The target, an SHSP (small heat shock protein) domain-containing protein from Pseudomonadota: MHSKDLSRFMWSEALSLLDRADRLHRQFFRPAAMRAPTWEPPVDVVESANRLYVTVALPGVEPETISLSRDEEAMTICAHRAFPVGAASGARIRALEIPHGRFERRIPLPAHAFSLVEQRLHNGCLTLIFSRKEST

The starting binder, a 119-residue nanobody: QVQLVESGGGLVQAGGSLRLSCAASGSINLFYDNGWYRQAPGKQRELVAAITFDGDINYADSVKGRFTISRDNAKNTVYLQMNSLKPGDTAVYYCNLEFGWNGKKHDYWGQGTQVTVSS

Structure prediction before any mutation:
Amino acid sequence: MHSKDLSRFMWSEALSLLDRADRLHRQFFRPAAMRAPTWEPPVDVVESANRLYVTVALPGVEPETISLSRDEEAMTICAHRAFPVGAASGARIRALEIPHGRFERRIPLPAHAFSLVEQRLHNGCLTLIFSRKEST
Amino acid sequence: QVQLVESGGGLVQAGGSLRLSCAASGSINLFYDNGWYRQAPGKQRELVAAITFDGDINYADSVKGRFTISRDNAKNTVYLQMNSLKPGDTAVYYCNLEFGWNGKKHDYWGQGTQVTVSS
Repeated sequence: MHSKDLSRFMWSEALSLLDRADRLHRQFFRPAAMRAPTWEPPVDVVESANRLYVTVALPGVEPETISLSRDEEAMTICAHRAFPVGAASGARIRALEIPHGRFERRIPLPAHAFSLVEQRLHNGCLTLIFSRKEST
Repeated sequence: QVQLVESGGGLVQAGGSLRLSCAASGSINLFYDNGWYRQAPGKQRELVAAITFDGDINYADSVKGRFTISRDNAKNTVYLQMNSLKPGDTAVYYCNLEFGWNGKKHDYWGQGTQVTVSS
């Protein structure tokens, strides 16, 4: 790993930590809203060879509620999980820790650098696999 | 389940223009690619133009410079602007939507819209 590559890696890690802290901050300081809370799902981003693997935790989300969009600099994942089955019929809630309502996450991913190869939803995880575009 | 509805076909004189539209509806909110294909009587269906979700575009050699594909992601609608039409462009034009999901390729087709170019 060249020193420039190591510096980029360390900077990327620092940005990731700052982004995580900001997400926690927004969870505590969200303005009052007329709609259900918005959650930022956890994401893994792993690069191996010329492939980029993006995994988004969307527990209990139906495929029909997932919306994917992309601009030149990033992609955005939106999804929705309905209130848990059984809890809406006068049920007694003992614990309710898995997020429900609206999910939204923006992931930096330059459109000109990566092409989508595969998308799948399995075991409550949305997996998007990209191939790095060849630059001549 | 995805439904595709083509519109904009018709009869036009050689040298004229038409704009085809294909609106997608149904249970698809994933990244997908679009294509326009055509099939003339007695011929196999052939690709005319394709646009990937990333915006990469390909044209058949026979339509390069005359046809333009575009896509409005907010409306889930793909367009084919056909200029300088020739009698040889007469065919049924089909809209296609294609994506990979869980390791499998899926594709959907519209009913087709007739384009007739008179000389």

The site comprised target residues P63, E64, I66 to R70 and M75, together with residues between A111 and K133. Much of it lay on strands, where hydrophobic side chains such as L68, L116 and L126 were mixed with polar ones such as R70, Q119 and R120. Numbering is sequential along each chain and follows no antibody scheme.

All structures and binding effects here were predicted by computation, and none was measured. A script chose each substitution and applied it to the parent, the best design up to that point.

## Variant 1: D56T

D56T replaced an acidic side chain in the binder's CDR2 with a neutral, branched one. The starting design had no reliable pose, so D56 had no assignable contacts. What the substitution did was reduce predicted binding. The variant could not be placed either, leaving the loss unexplained, and D56 stayed.

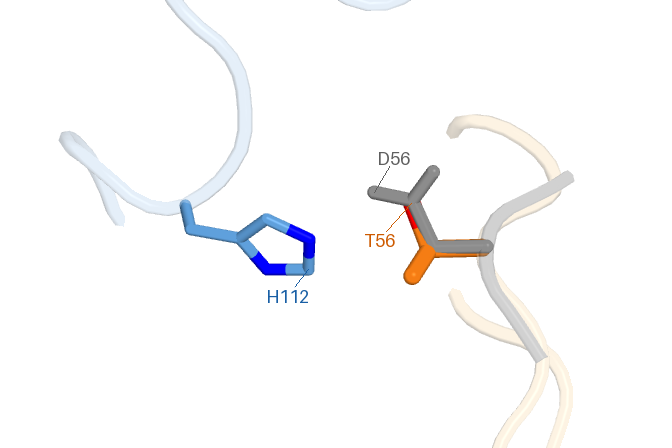
D56T near target H112, with the old binder laid onto the new pose, the old side chain in gray, the new one in orange and the target residue in blue. Dashes in these pictures mark polar contacts in a single prediction; the text follows the consensus of the predictions, so the two can differ.

## Variant 2: N102H

N102H put an imidazole in place of an amide in the binder's CDR3, where the partners of N102 were unknown. The computed verdict was a roughly equivalent binder. Its placement remained uncertain, and the substitution was not kept.

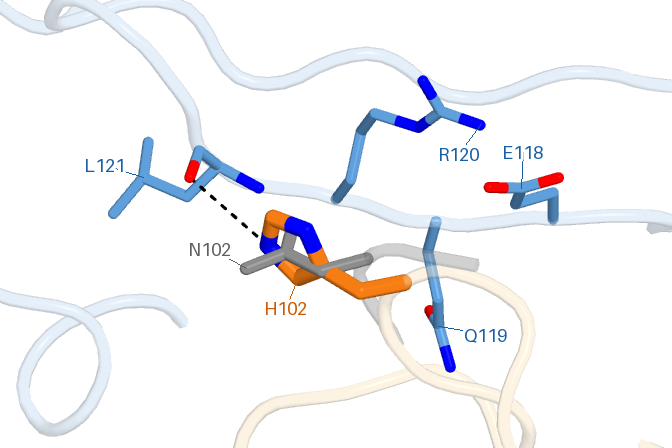
N102H with target E118, Q119, R120 and L121.

## Variant 3: G100T

G100T gave a side chain to a CDR3 glycine with no defined contacts. Introduced into the parent, it produced essentially no change in predicted binding. Threonine restricts a backbone more than glycine does, but no clear pose emerged, and G100 stayed.

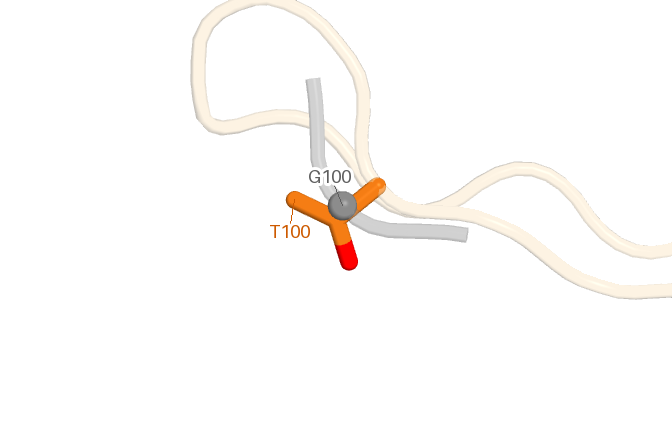
G100T, with no target residue close enough to be drawn.

## Variant 4: D56E

D56E kept the charge of binder D56, whose partners were still undefined, and added a methylene. Modelled binding dropped, and the variant was discarded. With threonine also disfavored, both length and charge may have mattered, though there was no trustworthy pose to support that reading.

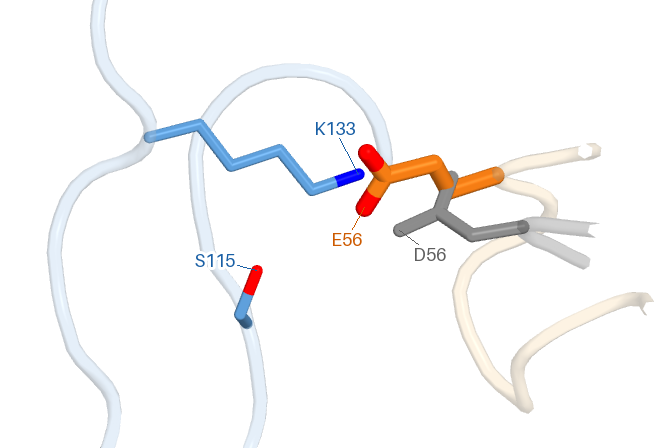
D56E with target S115 and K133.

## Variant 5: G103P

G103P exchanged a flexible CDR3 glycine, with no established contacts, for proline. The result was a decline in predicted binding. Proline may have excluded a useful loop conformation, but the complex remained too uncertain to tell. The starting design remained the parent.

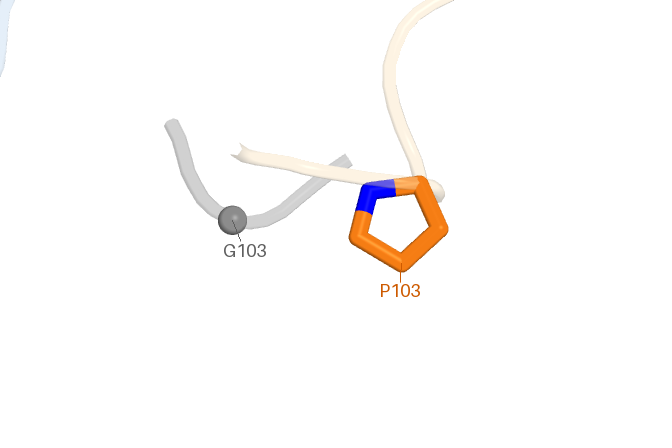
G103P, with the old binder laid onto the new pose and no target residue near enough to be drawn.

## Variant 6: W101L

W101L replaced a bulky CDR3 indole, whose contacts could not be assigned, with a smaller aliphatic side chain. Following the substitution, the complex showed improved predicted binding.

There was now a credible pose, with binder L101 resting against target R120. Arginine offers a nonpolar stem for such packing, and leucine may have fitted where tryptophan was too large. W101L was carried forward.

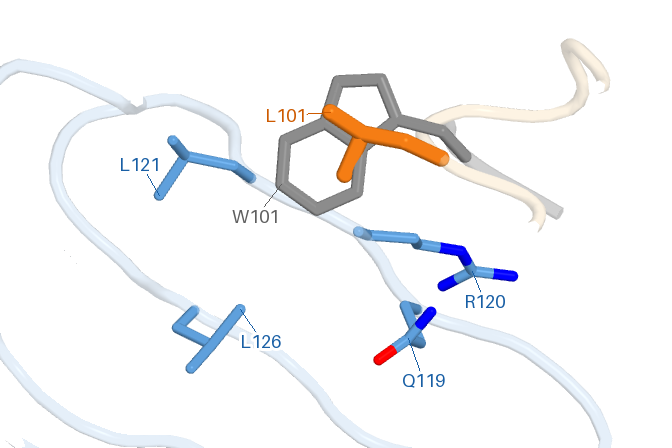
W101L with target Q119, R120, L121 and L126.

## Variant 7: N102H

N102H was next made with L101 in place. In this parent, binder N102 formed a main-chain hydrogen bond with the backbone of target Q119, while its side chain bonded to the backbone of target L121. Histidine cut predicted binding sharply.

The pose became unreliable, and the variant was dropped. Presumably the ring could not reproduce the amide's geometry. The same substitution may have been neutral earlier because there was no settled interface to disrupt.

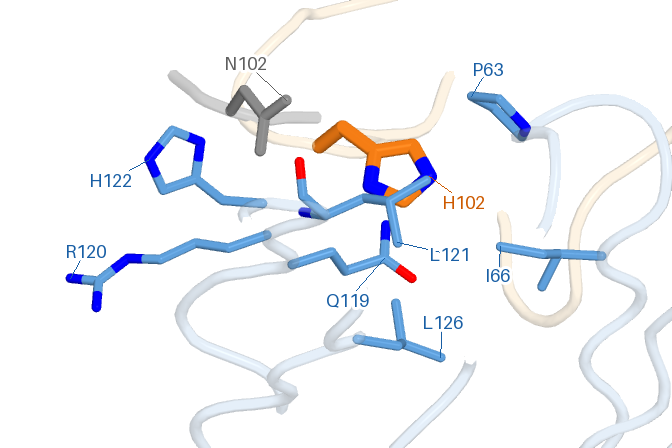
N102H laid onto the earlier design's pose, with target residues including Q119, R120, L121 and H122.

## Variant 8: F31L

F31L removed an aromatic ring from CDR1. Binder F31 lay against target L68, S69, M75, L116 and Q119, and its backbone hydrogen-bonded to Q119. In the parent, leucine produced a loss of predicted binding. The variant had no dependable pose, suggesting that hydrophobicity alone could not replace the ring's size and shape. F31 stayed.

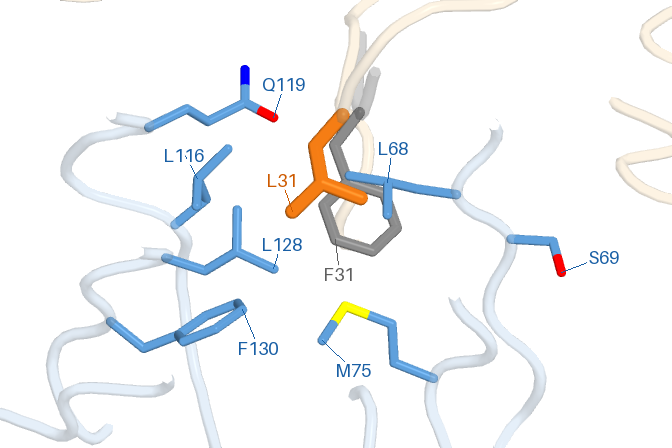
F31L with target residues including L68, S69, M75, L116 and Q119.

## Variant 9: N29S

N29S shortened a polar CDR1 residue that only grazed target P63, E64, I66, S67 and L68. Computed binding stayed about level. Serine brushed the same residues except E64, so the side chain probably contributed little in this parent. N29 was retained.

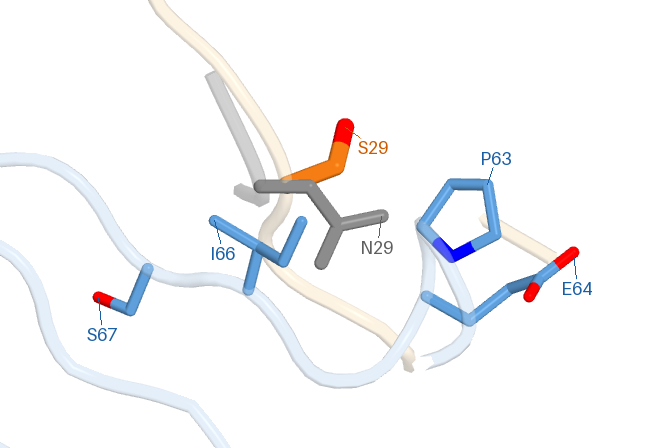
N29S with target P63, E64, I66 and S67.

## Variant 10: N102E

N102E put a longer, acidic residue at the binder position that bonded to the backbones of target Q119 and L121. What came of it was a steep decline in predicted binding. The pose was no longer secure, and the variant was set aside. A carboxylate cannot donate a hydrogen bond as an amide can, which may have cost the link to L121.

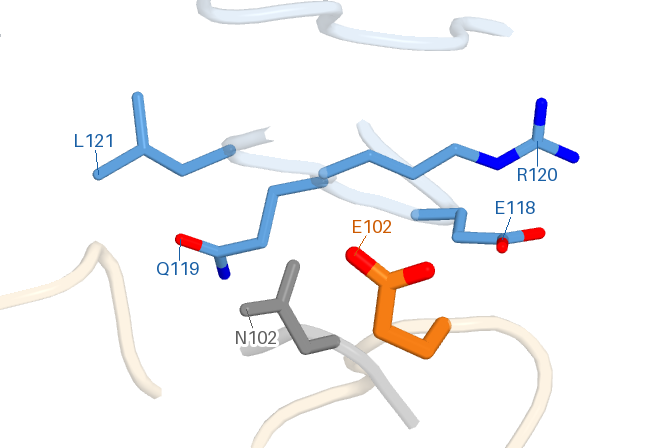
N102E with target E118, Q119, R120 and L121.

## Variant 11: N102Y

N102Y placed a large aromatic residue where the binder's asparagine met the main chain of target Q119 and L121. After this substitution, the modelled complex showed severely impaired binding. No convincing pose remained, and N102 stayed. Tyrosine can donate a hydrogen bond, but its hydroxyl probably lay too far out to stand in for the amide.

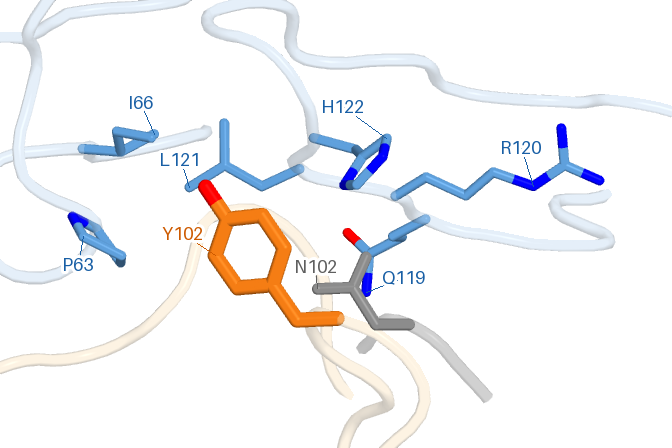
N102Y laid onto the earlier design's pose, with target P63, I66 and Q119 to H122.

## Variant 12: N102V

N102V kept roughly the size of binder N102, the partner of target Q119 and L121, but made it nonpolar. The effect was to reduce predicted binding greatly. The binder could no longer be placed with confidence, and the parent stood. Bulk alone was thus an unlikely explanation for the losses here, all of which fitted a need for a short, precisely placed amide.

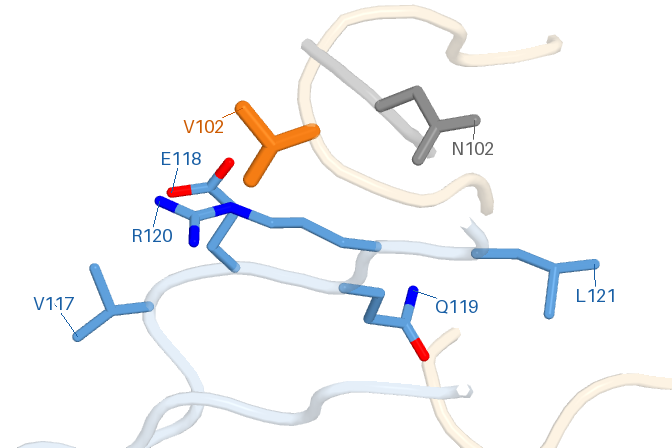
N102V laid onto the earlier design's pose, with target V117 to L121.

## Variant 13: F31D

F31D introduced a charge where the binder's ring contacted target L68, S69, M75, L116 and Q119. The predicted verdict was an impaired binder. It lacked a reliable pose and was not kept. Aspartate would cover less of this largely hydrophobic patch, and burying its charge was probably costly.

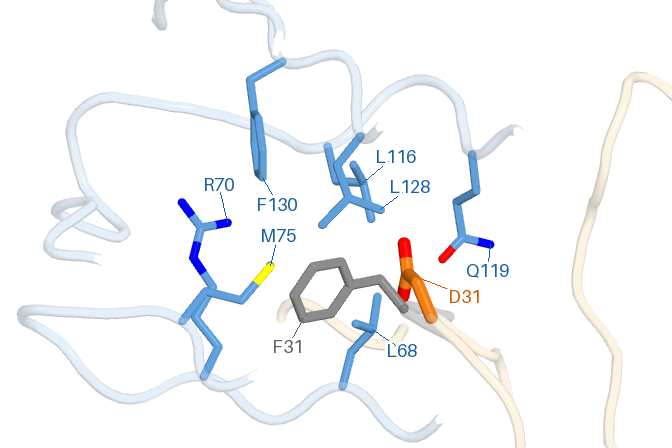
F31D with target residues including L68, R70, M75 and L116.

## Variant 14: L30W

L30W enlarged a CDR1 residue that leaned on target L68 and Q119. Introduced into the parent, it produced a gain in predicted binding.

Binder W30 kept both contacts and also reached target P63, I66 and L126. Elsewhere, binder N29 now packed against target I66, and binder N102 against target R120. The indole probably covered nonpolar surface beyond leucine's reach and helped seat both loops. L30W joined W101L in the parent.

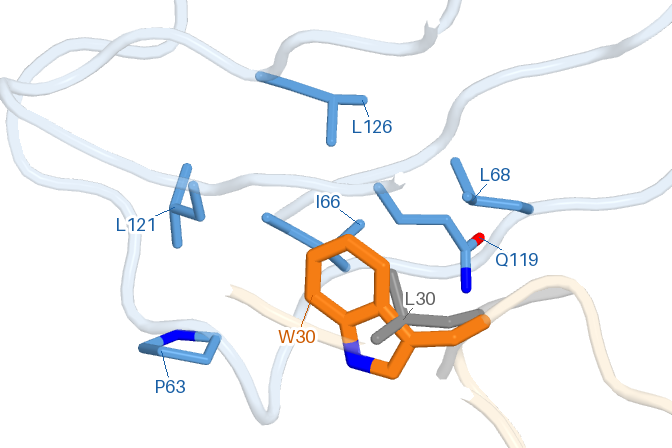
L30W with target P63, I66, L68, Q119, L121 and L126.

## Variant 15: N102H

N102H was now made alongside W30. Binder N102 still bonded to the backbones of target Q119 and L121, and also lay against R120. Given histidine, predicted binding fell steeply. The pose was again lost, suggesting that better CDR1 packing could not compensate for disturbing CDR3. N102 stayed.

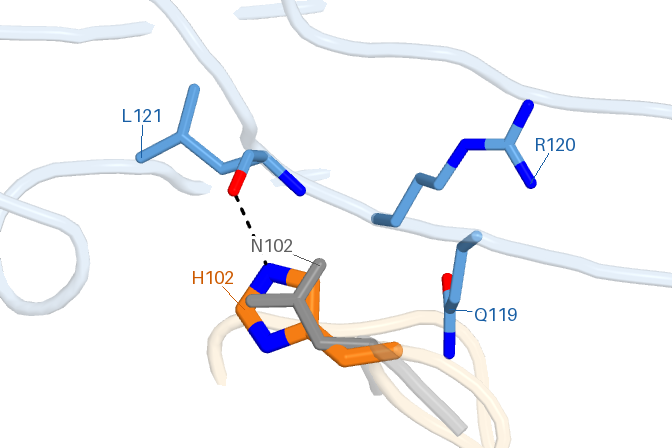
N102H with target Q119, R120 and L121.

## Variant 16: F31L

F31L was also made in the W30 parent, where binder F31 touched target L68, S69, M75 and L116 and bonded through its backbone to Q119. This brought a decline in computed binding.

This time the pose survived. Binder L31 kept the hydrogen bond and contacted target L68, M75, L116 and Q119, but not S69. Binder W30 gained target L121, while binder N102 lost its packing against target R120. Leucine seemed to fill the patch less well than the ring, and F31 was retained.

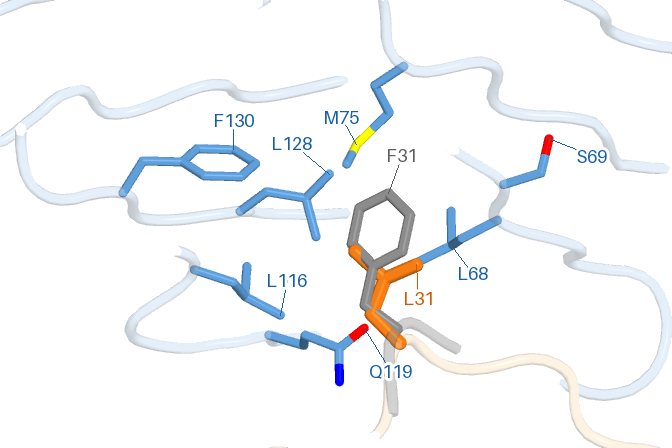
F31L with target residues including L68, S69, M75, L116 and Q119.

## Variant 17: F53D

F53D exchanged a CDR2 aromatic residue for a short acid. Binder F53 had rested against target R70, L116 and F130. Following the substitution, the complex showed improved predicted binding.

D53 gave up that packing and formed a salt bridge with target R70. Pairing with the arginine's charge was apparently worth more here than the ring's contacts. F53D was carried forward.

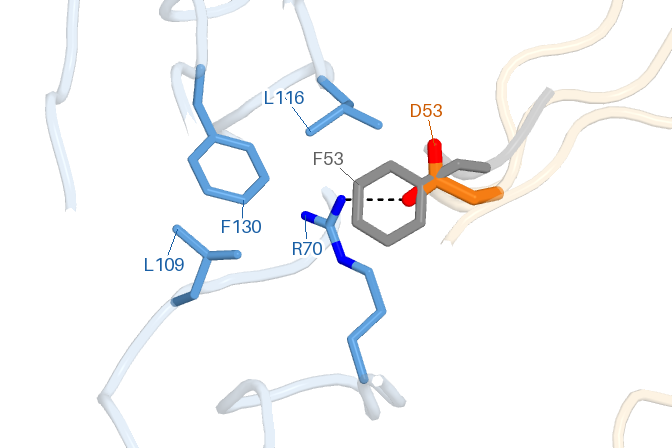
F53D with target R70, L109, L116 and F130.

## Variant 18: F31N

F31N put a small amide in place of binder F31, which now contacted target L68, S69, R70, M75 and L116 and retained its backbone bond to Q119. What this did was reduce predicted binding drastically.

Binder N31 kept the hydrogen bond but packed only against target L68 and L116. A new hydrogen bond from binder D54 to target S115 did not compensate. As with leucine and aspartate, the likely cause was poorer coverage of the hydrophobic patch, and the variant was discarded.

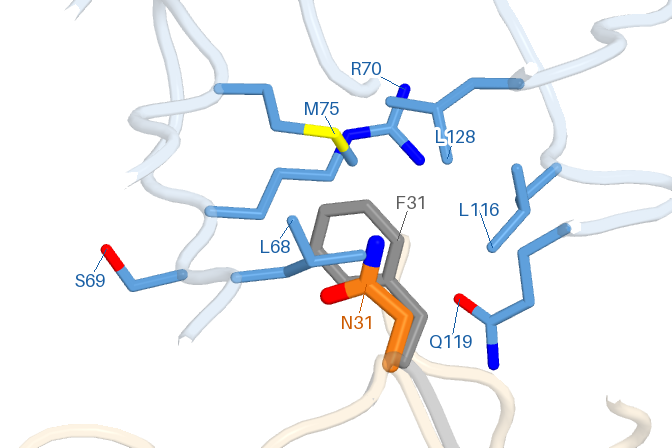
F31N with target residues including L68, S69, R70, M75 and L116.

## The final design

The best design carried L30W, F53D and W101L: QVQLVESGGGLVQAGGSLRLSCAASGSINWFYDNGWYRQAPGKQRELVAAITDDGDINYADSVKGRFTISRDNAKNTVYLQMNSLKPGDTAVYYCNLEFGLNGKKHDYWGQGTQVTVSS

It was predicted to bind far better than the starting nanobody, although confidence in its interface was only moderate.

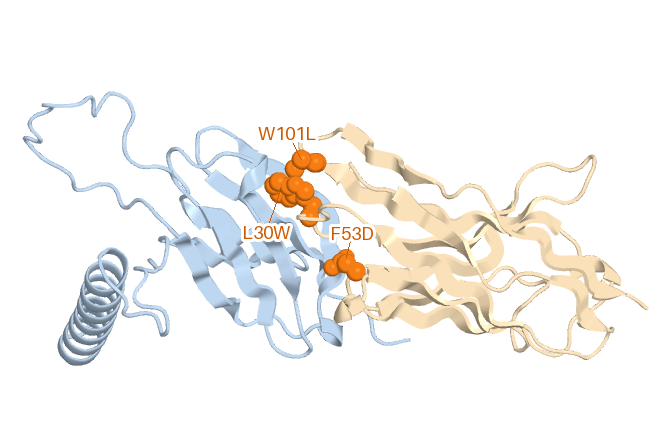
The whole final complex, with the target in pale blue, the binder in pale orange and side chains that differ from the start as orange spheres.

## What this target wants from a binder

In CDR1, the predictions favored two large aromatic side chains. In the final model, binder W30 covered target I66, L68, Q119 and L126, while binder F31 covered target L68, S69, R70, M75 and L116. Binder N29 hydrogen-bonded to the backbones of target E64, I66 and L68, though serine had been tolerated there in an earlier parent.

In CDR3, they favored leucine over tryptophan at binder position 101, against target R120, and asparagine at 102, bonded to the backbone of target L121. Target Q119 linked the two loops, making hydrogen bonds with the backbones of binder F31, G100 and N102.

In CDR2, they favored a short acid at binder position 53, opposite target R70. Binder D54 and D56 also formed salt bridges with target K133, but that evidence was thinner, since D54 was never varied and D56 was varied only before a reliable pose existed.

The predictions argued most strongly against replacing the binder's N102 once the pose was established, or putting a smaller or polar residue in place of its F31. They also disfavored threonine or glutamate at binder position 56 and proline at 103, at least in the starting design.